# Side-chain replacements in a minibinder against a four helix bundle protein

The target was a four helix bundle protein from the PVC group of bacteria, possibly one domain of a longer chain. Its binding site lay across neighbouring helices, where hydrophobic side chains sat among charged ones.

Target sequence: MGQARKREDRTWDLEERLLEYSAEVVKLTEKLPKTRAGNHVGGQLLRSGTSSYLNHGEAEGAESRRDFVHKMGVCLKELRESLRALRLIERVPLMDPPSAVRPLLQETDELIRIFRTSIRTAQAKLDRGDDDSHEADRS

Starting 80-residue minibinder: SELEARQLATARNAFFQMIEHLLDKPPPGQEFSQAELRRLIIDILRDAGVVDALTDEVLERAFDEVYEEAEEALRRKRGQ

This is the structural model for those sequences.
Amino acid sequence: MGQARKREDRTWDLEERLLEYSAEVVKLTEKLPKTRAGNHVGGQLLRSGTSSYLNHGEAEGAESRRDFVHKMGVCLKELRESLRALRLIERVPLMDPPSAVRPLLQETDELIRIFRTSIRTAQAKLDRGDDDSHEADRS
Amino acid sequence: SELEARQLATARNAFFQMIEHLLDKPPPGQEFSQAELRRLIIDILRDAGVVDALTDEVLERAFDEVYEEAEEALRRKRGQ
Repeated sequence: MGQARKREDRTWDLEERLLEYSAEVVKLTEKLPKTRAGNHVGGQLLRSGTSSYLNHGEAEGAESRRDFVHKMGVCLKELRESLRALRLIERVPLMDPPSAVRPLLQETDELIRIFRTSIRTAQAKLDRGDDDSHEADRS
Repeated sequence: SELEARQLATARNAFFQMIEHLLDKPPPGQEFSQAELRRLIIDILRDAGVVDALTDEVLERAFDEVYEEAEEALRRKRGQ
């Protein structure tokens, strides 16, 4: 039984968590080989992994619940791209040992689940007509 | 120093990748200013511990230089 589940139950500062995630992405890409494959996959991961943090800032400023769902979806897409890049790094492999990616892989998967849940919750409220005041004023 | 040069190369590459991506595909509903991106992206690199040998002045100058480079690269990519 993993201990990561207990820590997540006690911490909900998603912005700080995404900053830490972005920093870990940067650190991992620094360890990749300076080969065509390493540079290509590293560039993809660097772009997608740090963009999830920056795009989340946009979701926090959303004008409505519908806008929030859309912006959170962008973050989710970036995290899924990051997960695919990390899987490639392990499988090729582009790290030695390949298992060195596992902590970031696990964190990426956990973040994906968080975003999916947040989107589902917000979408359920939209389906009930339980939208926030920002969308009620939009034409 | 050798460490400073290495960290500067790391920073410039990270700046380029992140800036070019965000300028090419800006978040929906908002475009970041150069100053906002500078602050946010340098915060990421500081948190990662990959630029500890560099001063804020050096990082900010490097960021602004790379920002201009990324804008130029994007214009060329789009045939302008």

All structures and binding effects here were computed rather than measured, and they may be mistaken. Each step applied its replacements to the incumbent, the best design up to that point.

## Step 1: V50Y

V50Y weakened predicted binding, and the starting design remained the incumbent. The binder's Val50, in a loop after helix 2, had rested against target Val26. The variant could not be placed reliably, so a poor fit for the larger ring is only an inference.

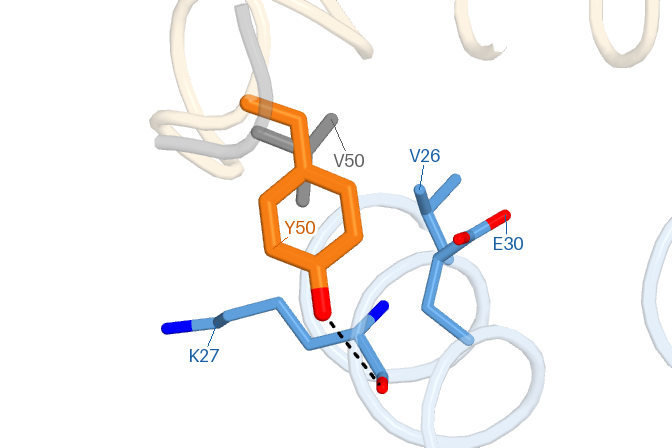
V50Y with the old side chain in gray, the new one in orange, and target Val26, Lys27 and Glu30 in blue. Here and below, any dashes link polar atoms that lie close in one sampled model; the text follows the consensus of the predictions, so the two can differ.

## Step 2: D43R

With D43R, predicted binding became far stronger, and the variant took over as incumbent. Asp43, on binder helix 2, had made no lasting contact, whereas arginine lay against target Leu19. Binder Asp47 lost its packing on target Ala23. The longer side chain probably helped by covering the leucine, and its charge may have suited the acidic surroundings.

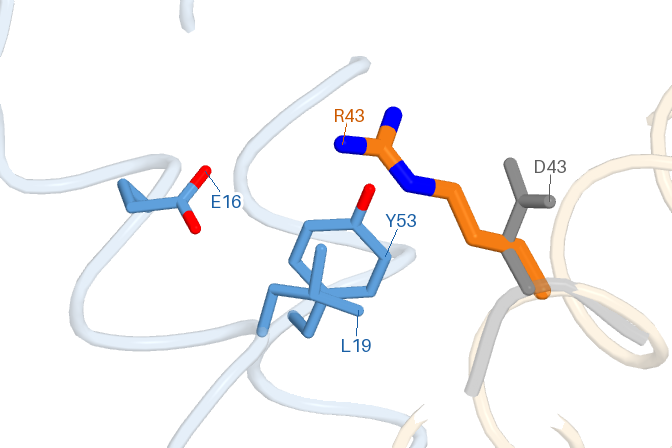
D43R beside target Glu16, Leu19 and Tyr53.

## Step 3: P27Y/Q30N/L45D

Predicted binding was far weaker after P27Y/Q30N/L45D, which was dropped. Binder loop residues Pro27 and Gln30 had touched target Glu58, and binder Leu45 had covered target Val26. No dependable arrangement emerged for the variant. A carboxylate against valine was a plausible cost, but the replacements were not separated.

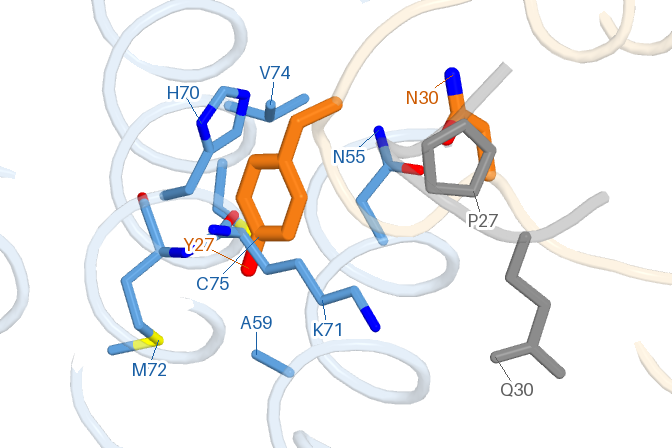
P27Y/Q30N laid onto the earlier design's pose, near target Asn55, His70, Lys71 and Val74.

## Step 4: A48W

A48W made predicted binding far weaker and was not kept. Ala48, on binder helix 2, had fitted its methyl group against target Ala23 and Val26. The variant's position was uncertain, but the helices probably approached too closely to admit an indole ring.

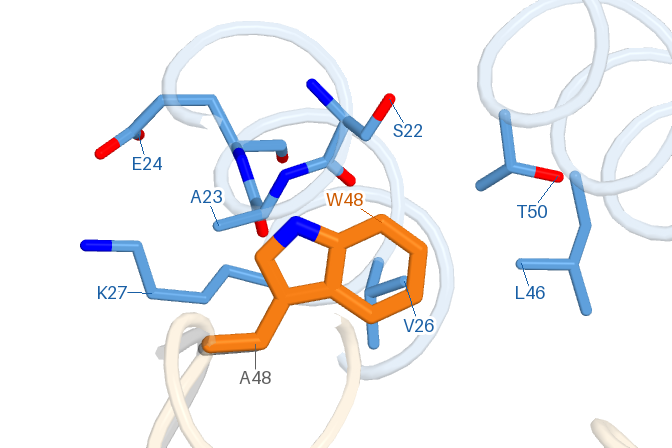
A48W overlaid on the earlier design's pose, with target Ala23, Val26 and Lys27.

## Step 5: D47K

D47K strengthened predicted binding and joined D43R in the incumbent. The binder's Asp47 had only grazed target Leu19 and Ala23. Lysine packed against both and formed a salt bridge with target Glu16, suggesting that this spot suited a longer side chain with a nonpolar stem and a polar tip.

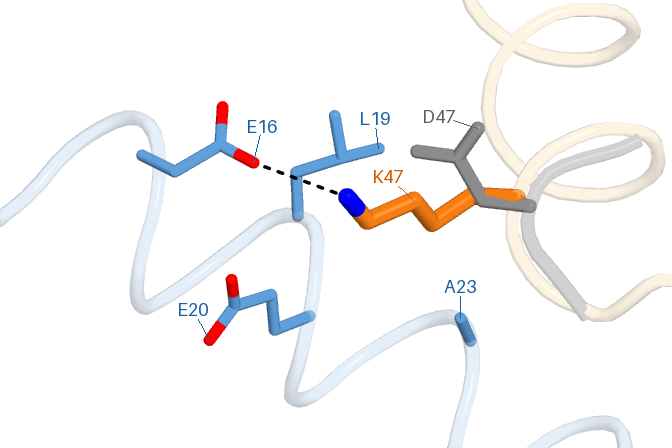
D47K with target Glu16, Leu19, Glu20 and Ala23.

## Step 6: Q17A

Q17A left predicted binding about the same, so the incumbent stood. Gln17, on binder helix 1, had touched target Leu46 and hydrogen-bonded to target Arg47. Alanine kept only the leucine contact, which implied that the hydrogen bond added little.

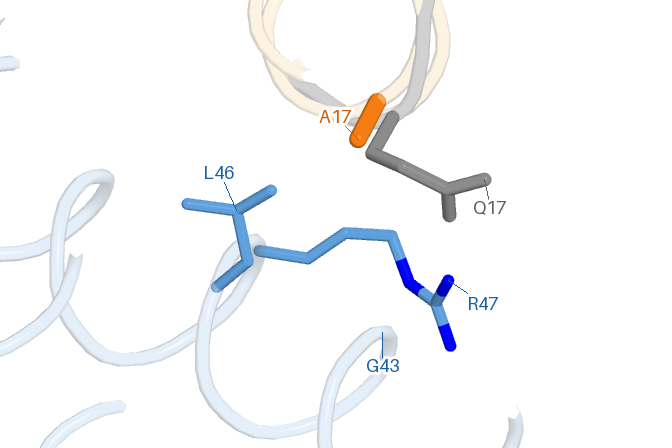
Q17A near target Gly43, Leu46 and Arg47.

## Step 7: P27I

Predicted binding hardly moved with P27I, and proline stayed. In the incumbent, this binder loop residue merely brushed target Asn55. Isoleucine skimmed target Asn55 and His70 just as lightly, apparently burying too little surface to matter.

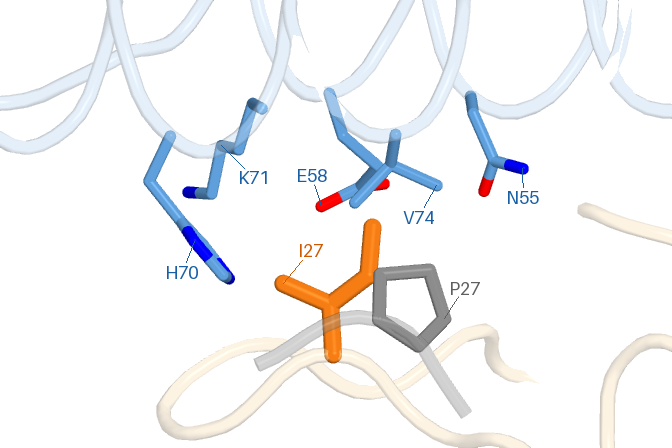
P27I near target Asn55, Glu58 and His70.

## Step 8: Q17D/F32Y/I44V

Q17D/F32Y/I44V produced no clear change in predicted binding and was set aside. Binder Asp17 touched target Leu46 and Arg47 without glutamine's hydrogen bond. Binder Tyr32 kept phenylalanine's contacts with target Leu54 and Glu58 and added a hydrogen bond to the Leu54 backbone. Binder Val44 retained target Leu19, Ser22 and Tyr53 but lost Thr50. These effects may have been small or may have cancelled.

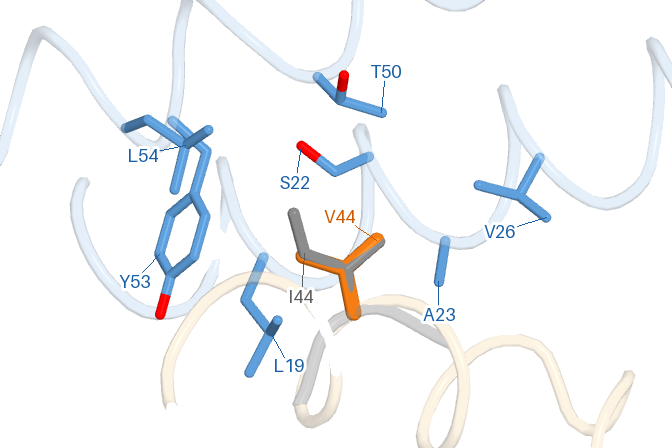
I44V among target Leu19, Ser22, Thr50 and Tyr53.

## Step 9: L40F

L40F gave far weaker predicted binding, so the incumbent kept leucine. At this position on binder helix 2, both side chains met target Tyr53 and Leu54, so the contacts did not explain the loss. The rigid ring may have fitted less well than branched leucine.

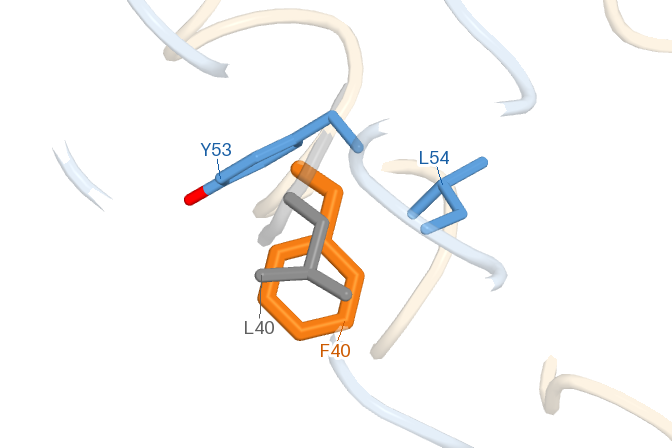
L40F against target Tyr53 and Leu54.

## Step 10: L22Y/P26T/F32K

Predicted binding grew stronger with L22Y/P26T/F32K, and all three entered the incumbent. Binder Phe32 had leaned on target Leu54 and Glu58. Lysine still touched Glu58, formed a salt bridge with it and hydrogen-bonded to the Leu54 backbone.

Binder Leu22 had packed against target Leu54, whereas tyrosine only grazed Leu54, Asn55 and Glu58, and binder Leu37 gained contact with that leucine. Binder Thr26 brushed target Asn55, where proline had had no regular partner. Lysine's polar bonds offered a plausible explanation, although no variant isolated them.

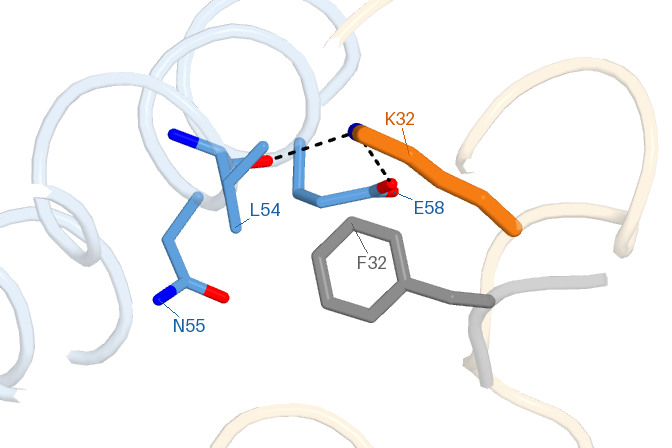
F32K with target Leu54, Asn55 and Glu58.

## Step 11: H21Y/L40W/A48Y

H21Y/L40W/A48Y left predicted binding far weaker and was discarded. Binder Tyr21 preserved histidine's contacts with target Arg47 and Glu78 and added Ser51, while binder Trp40 still met target Tyr53 and Leu54. Binder Tyr48 kept target Ala23 but traded Val26 for Lys27.

Elsewhere, binder Tyr22 gained a hydrogen bond to target Glu58, and binder Lys47 lost target Leu19. Excess bulk at positions 40 and 48 would agree with steps 4 and 9, though the loss could not be assigned to any one replacement.

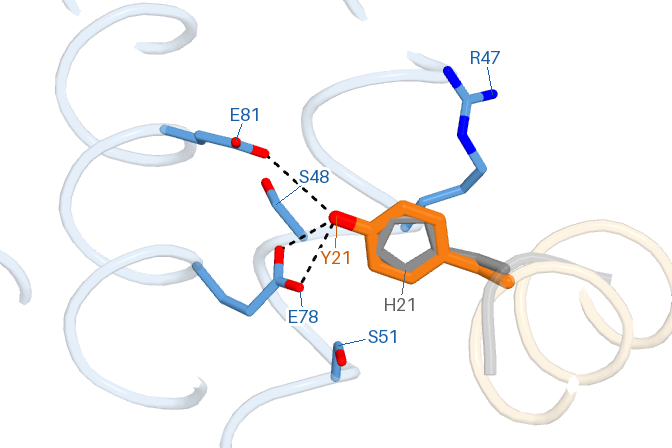
H21Y beside target Arg47, Ser51 and Glu78.

## Step 12: K32N/L40W/A48E

After K32N/L40W/A48E, predicted binding was far weaker, and the incumbent held. Binder Lys32 had bonded to target Glu58 and the Leu54 backbone, binder Leu40 had covered target Tyr53 and Leu54, and binder Ala48 had met target Ala23 and Val26. The variant yielded no trustworthy complex. A lost salt bridge, crowding and a buried charge were all possible causes.

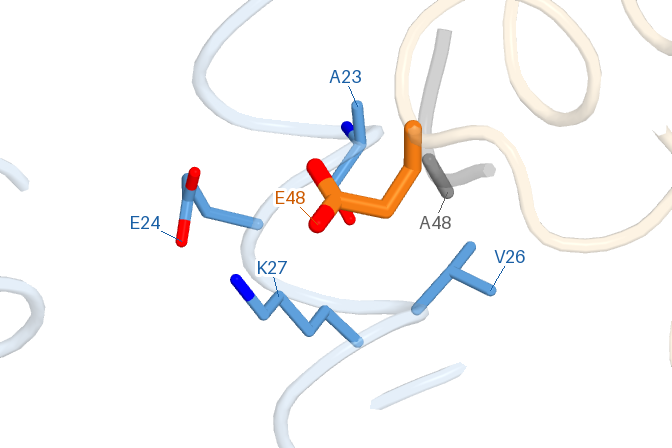
A48E near target Ala23, Glu24, Val26 and Lys27.

## Step 13: H21D

H21D made little difference to predicted binding and was not adopted. Binder His21 had touched target Arg47 and Glu78, hydrogen-bonding to the latter. Aspartate kept only Arg47, but binder Lys25 formed a salt bridge with target Glu78, perhaps compensating.

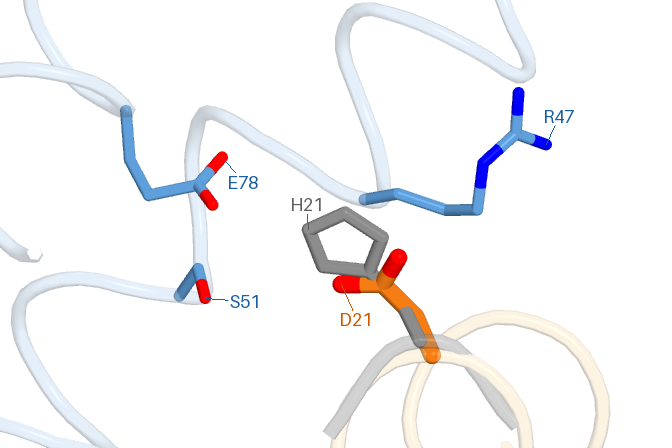
H21D with target Arg47, Ser51 and Glu78.

## Step 14: K47Y

With K47Y, predicted binding stayed roughly level, and lysine was retained. Tyrosine preserved the packing on target Leu19 and Ala23, also touched Glu20, and exchanged the salt bridge for hydrogen bonds to target Glu16 and Glu20. Binder Arg43 now paired with Glu16. A positive charge at position 47 thus seemed dispensable when these other contacts were available.

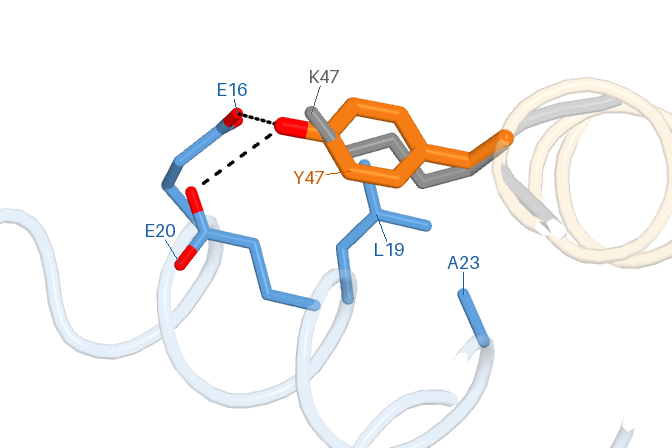
K47Y beside target Glu16, Leu19, Glu20 and Ala23.

## Step 15: R43K

R43K was about neutral for predicted binding, so arginine stayed. Binder Arg43 had lain against target Leu19 and, in this incumbent, hydrogen-bonded to target Tyr53. Lysine kept just the leucine contact, suggesting that length and perhaps charge mattered more than that bond.

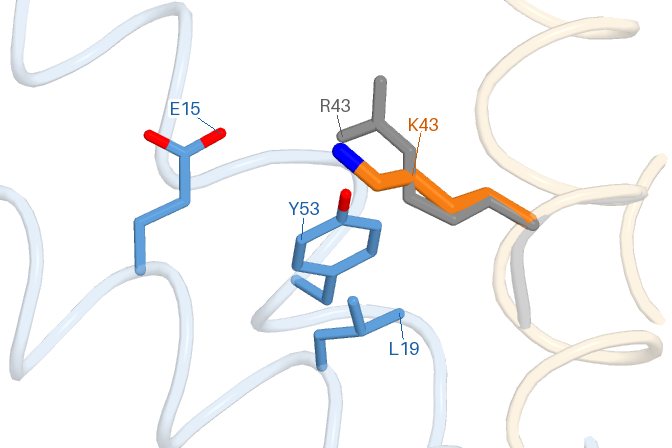
R43K near target Glu15, Leu19 and Tyr53.

## Step 16: K25E

Predicted binding was essentially unchanged by K25E, which was not carried forward. Binder Lys25 had sat near the like charge of target Lys77. Glutamate formed a salt bridge with that lysine but approached target Glu78, so attraction and repulsion may have offset each other.

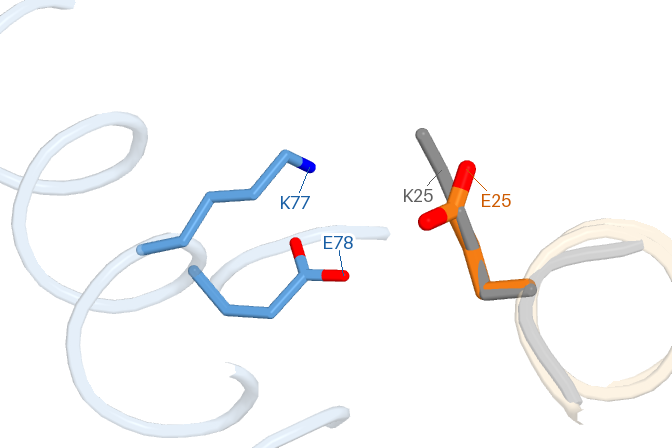
K25E facing target Lys77 and Glu78.

## Step 17: H21S

H21S left predicted binding much as it was, and the incumbent remained. Serine kept histidine's contact with target Arg47 but lost the packing and hydrogen bond to target Glu78. As in step 13, binder Lys25 paired with that glutamate and may have made up the difference.

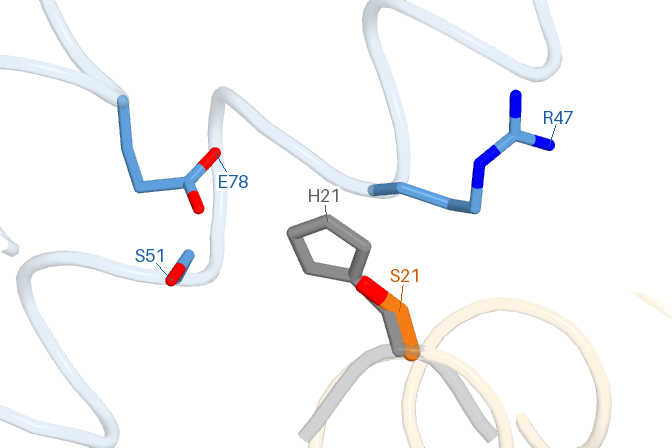
H21S near target Arg47, Ser51 and Glu78.

## Final design: L22Y/P26T/F32K/D43R/D47K

The best design was the incumbent from step 10. Its predicted binding was far stronger than that of the start, and its interface was modelled with confidence.

Final sequence: SELEARQLATARNAFFQMIEHYLDKTPPGQEKSQAELRRLIIRILRKAGVVDALTDEVLERAFDEVYEEAEEALRRKRGQ

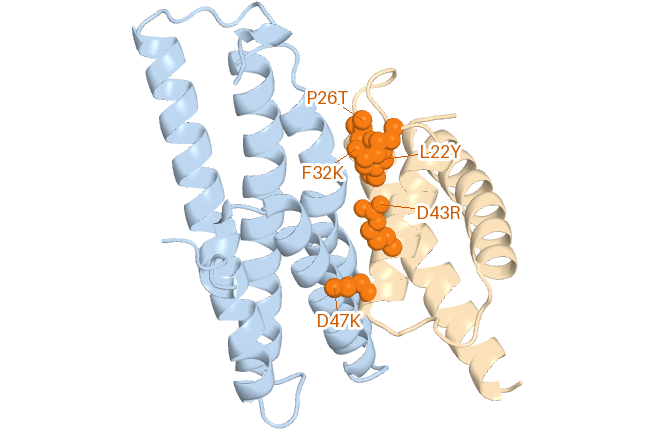
The whole final complex, with the target in pale blue, the binder in pale orange and side chains that differ from the start as orange spheres.

## What this target wanted from a binder

The predictions favored compact nonpolar side chains along binder helix 2: Leu40 against target Tyr53 and Leu54, Ile44 against target Leu19, Ser22 and Tyr53, and Ala48 against target Ala23 and Val26. Binder Leu37 and Ile41 also covered target Leu54, while binder Leu45 and Val50 covered target Val26.

Beside this core, they favored long side chains with polar ends over aspartate: arginine or lysine at binder position 43 and lysine or tyrosine at 47, all reaching target Leu19. Binder Lys32, paired with target Glu58, was favored as part of a set with Tyr22 and Thr26. On binder helix 1, Thr10 and Met18 met target Glu30 and Thr50 respectively but were never varied. Binder positions 17, 21, 25 and 27 tolerated the single replacements tried without clear gain.

The clearest things to avoid were aromatic rings at binder positions 40, 48 and 50, each of which weakened predicted binding on its own. Acidic residues at 45 or 48 also looked unfavorable, though they appeared only alongside other replacements.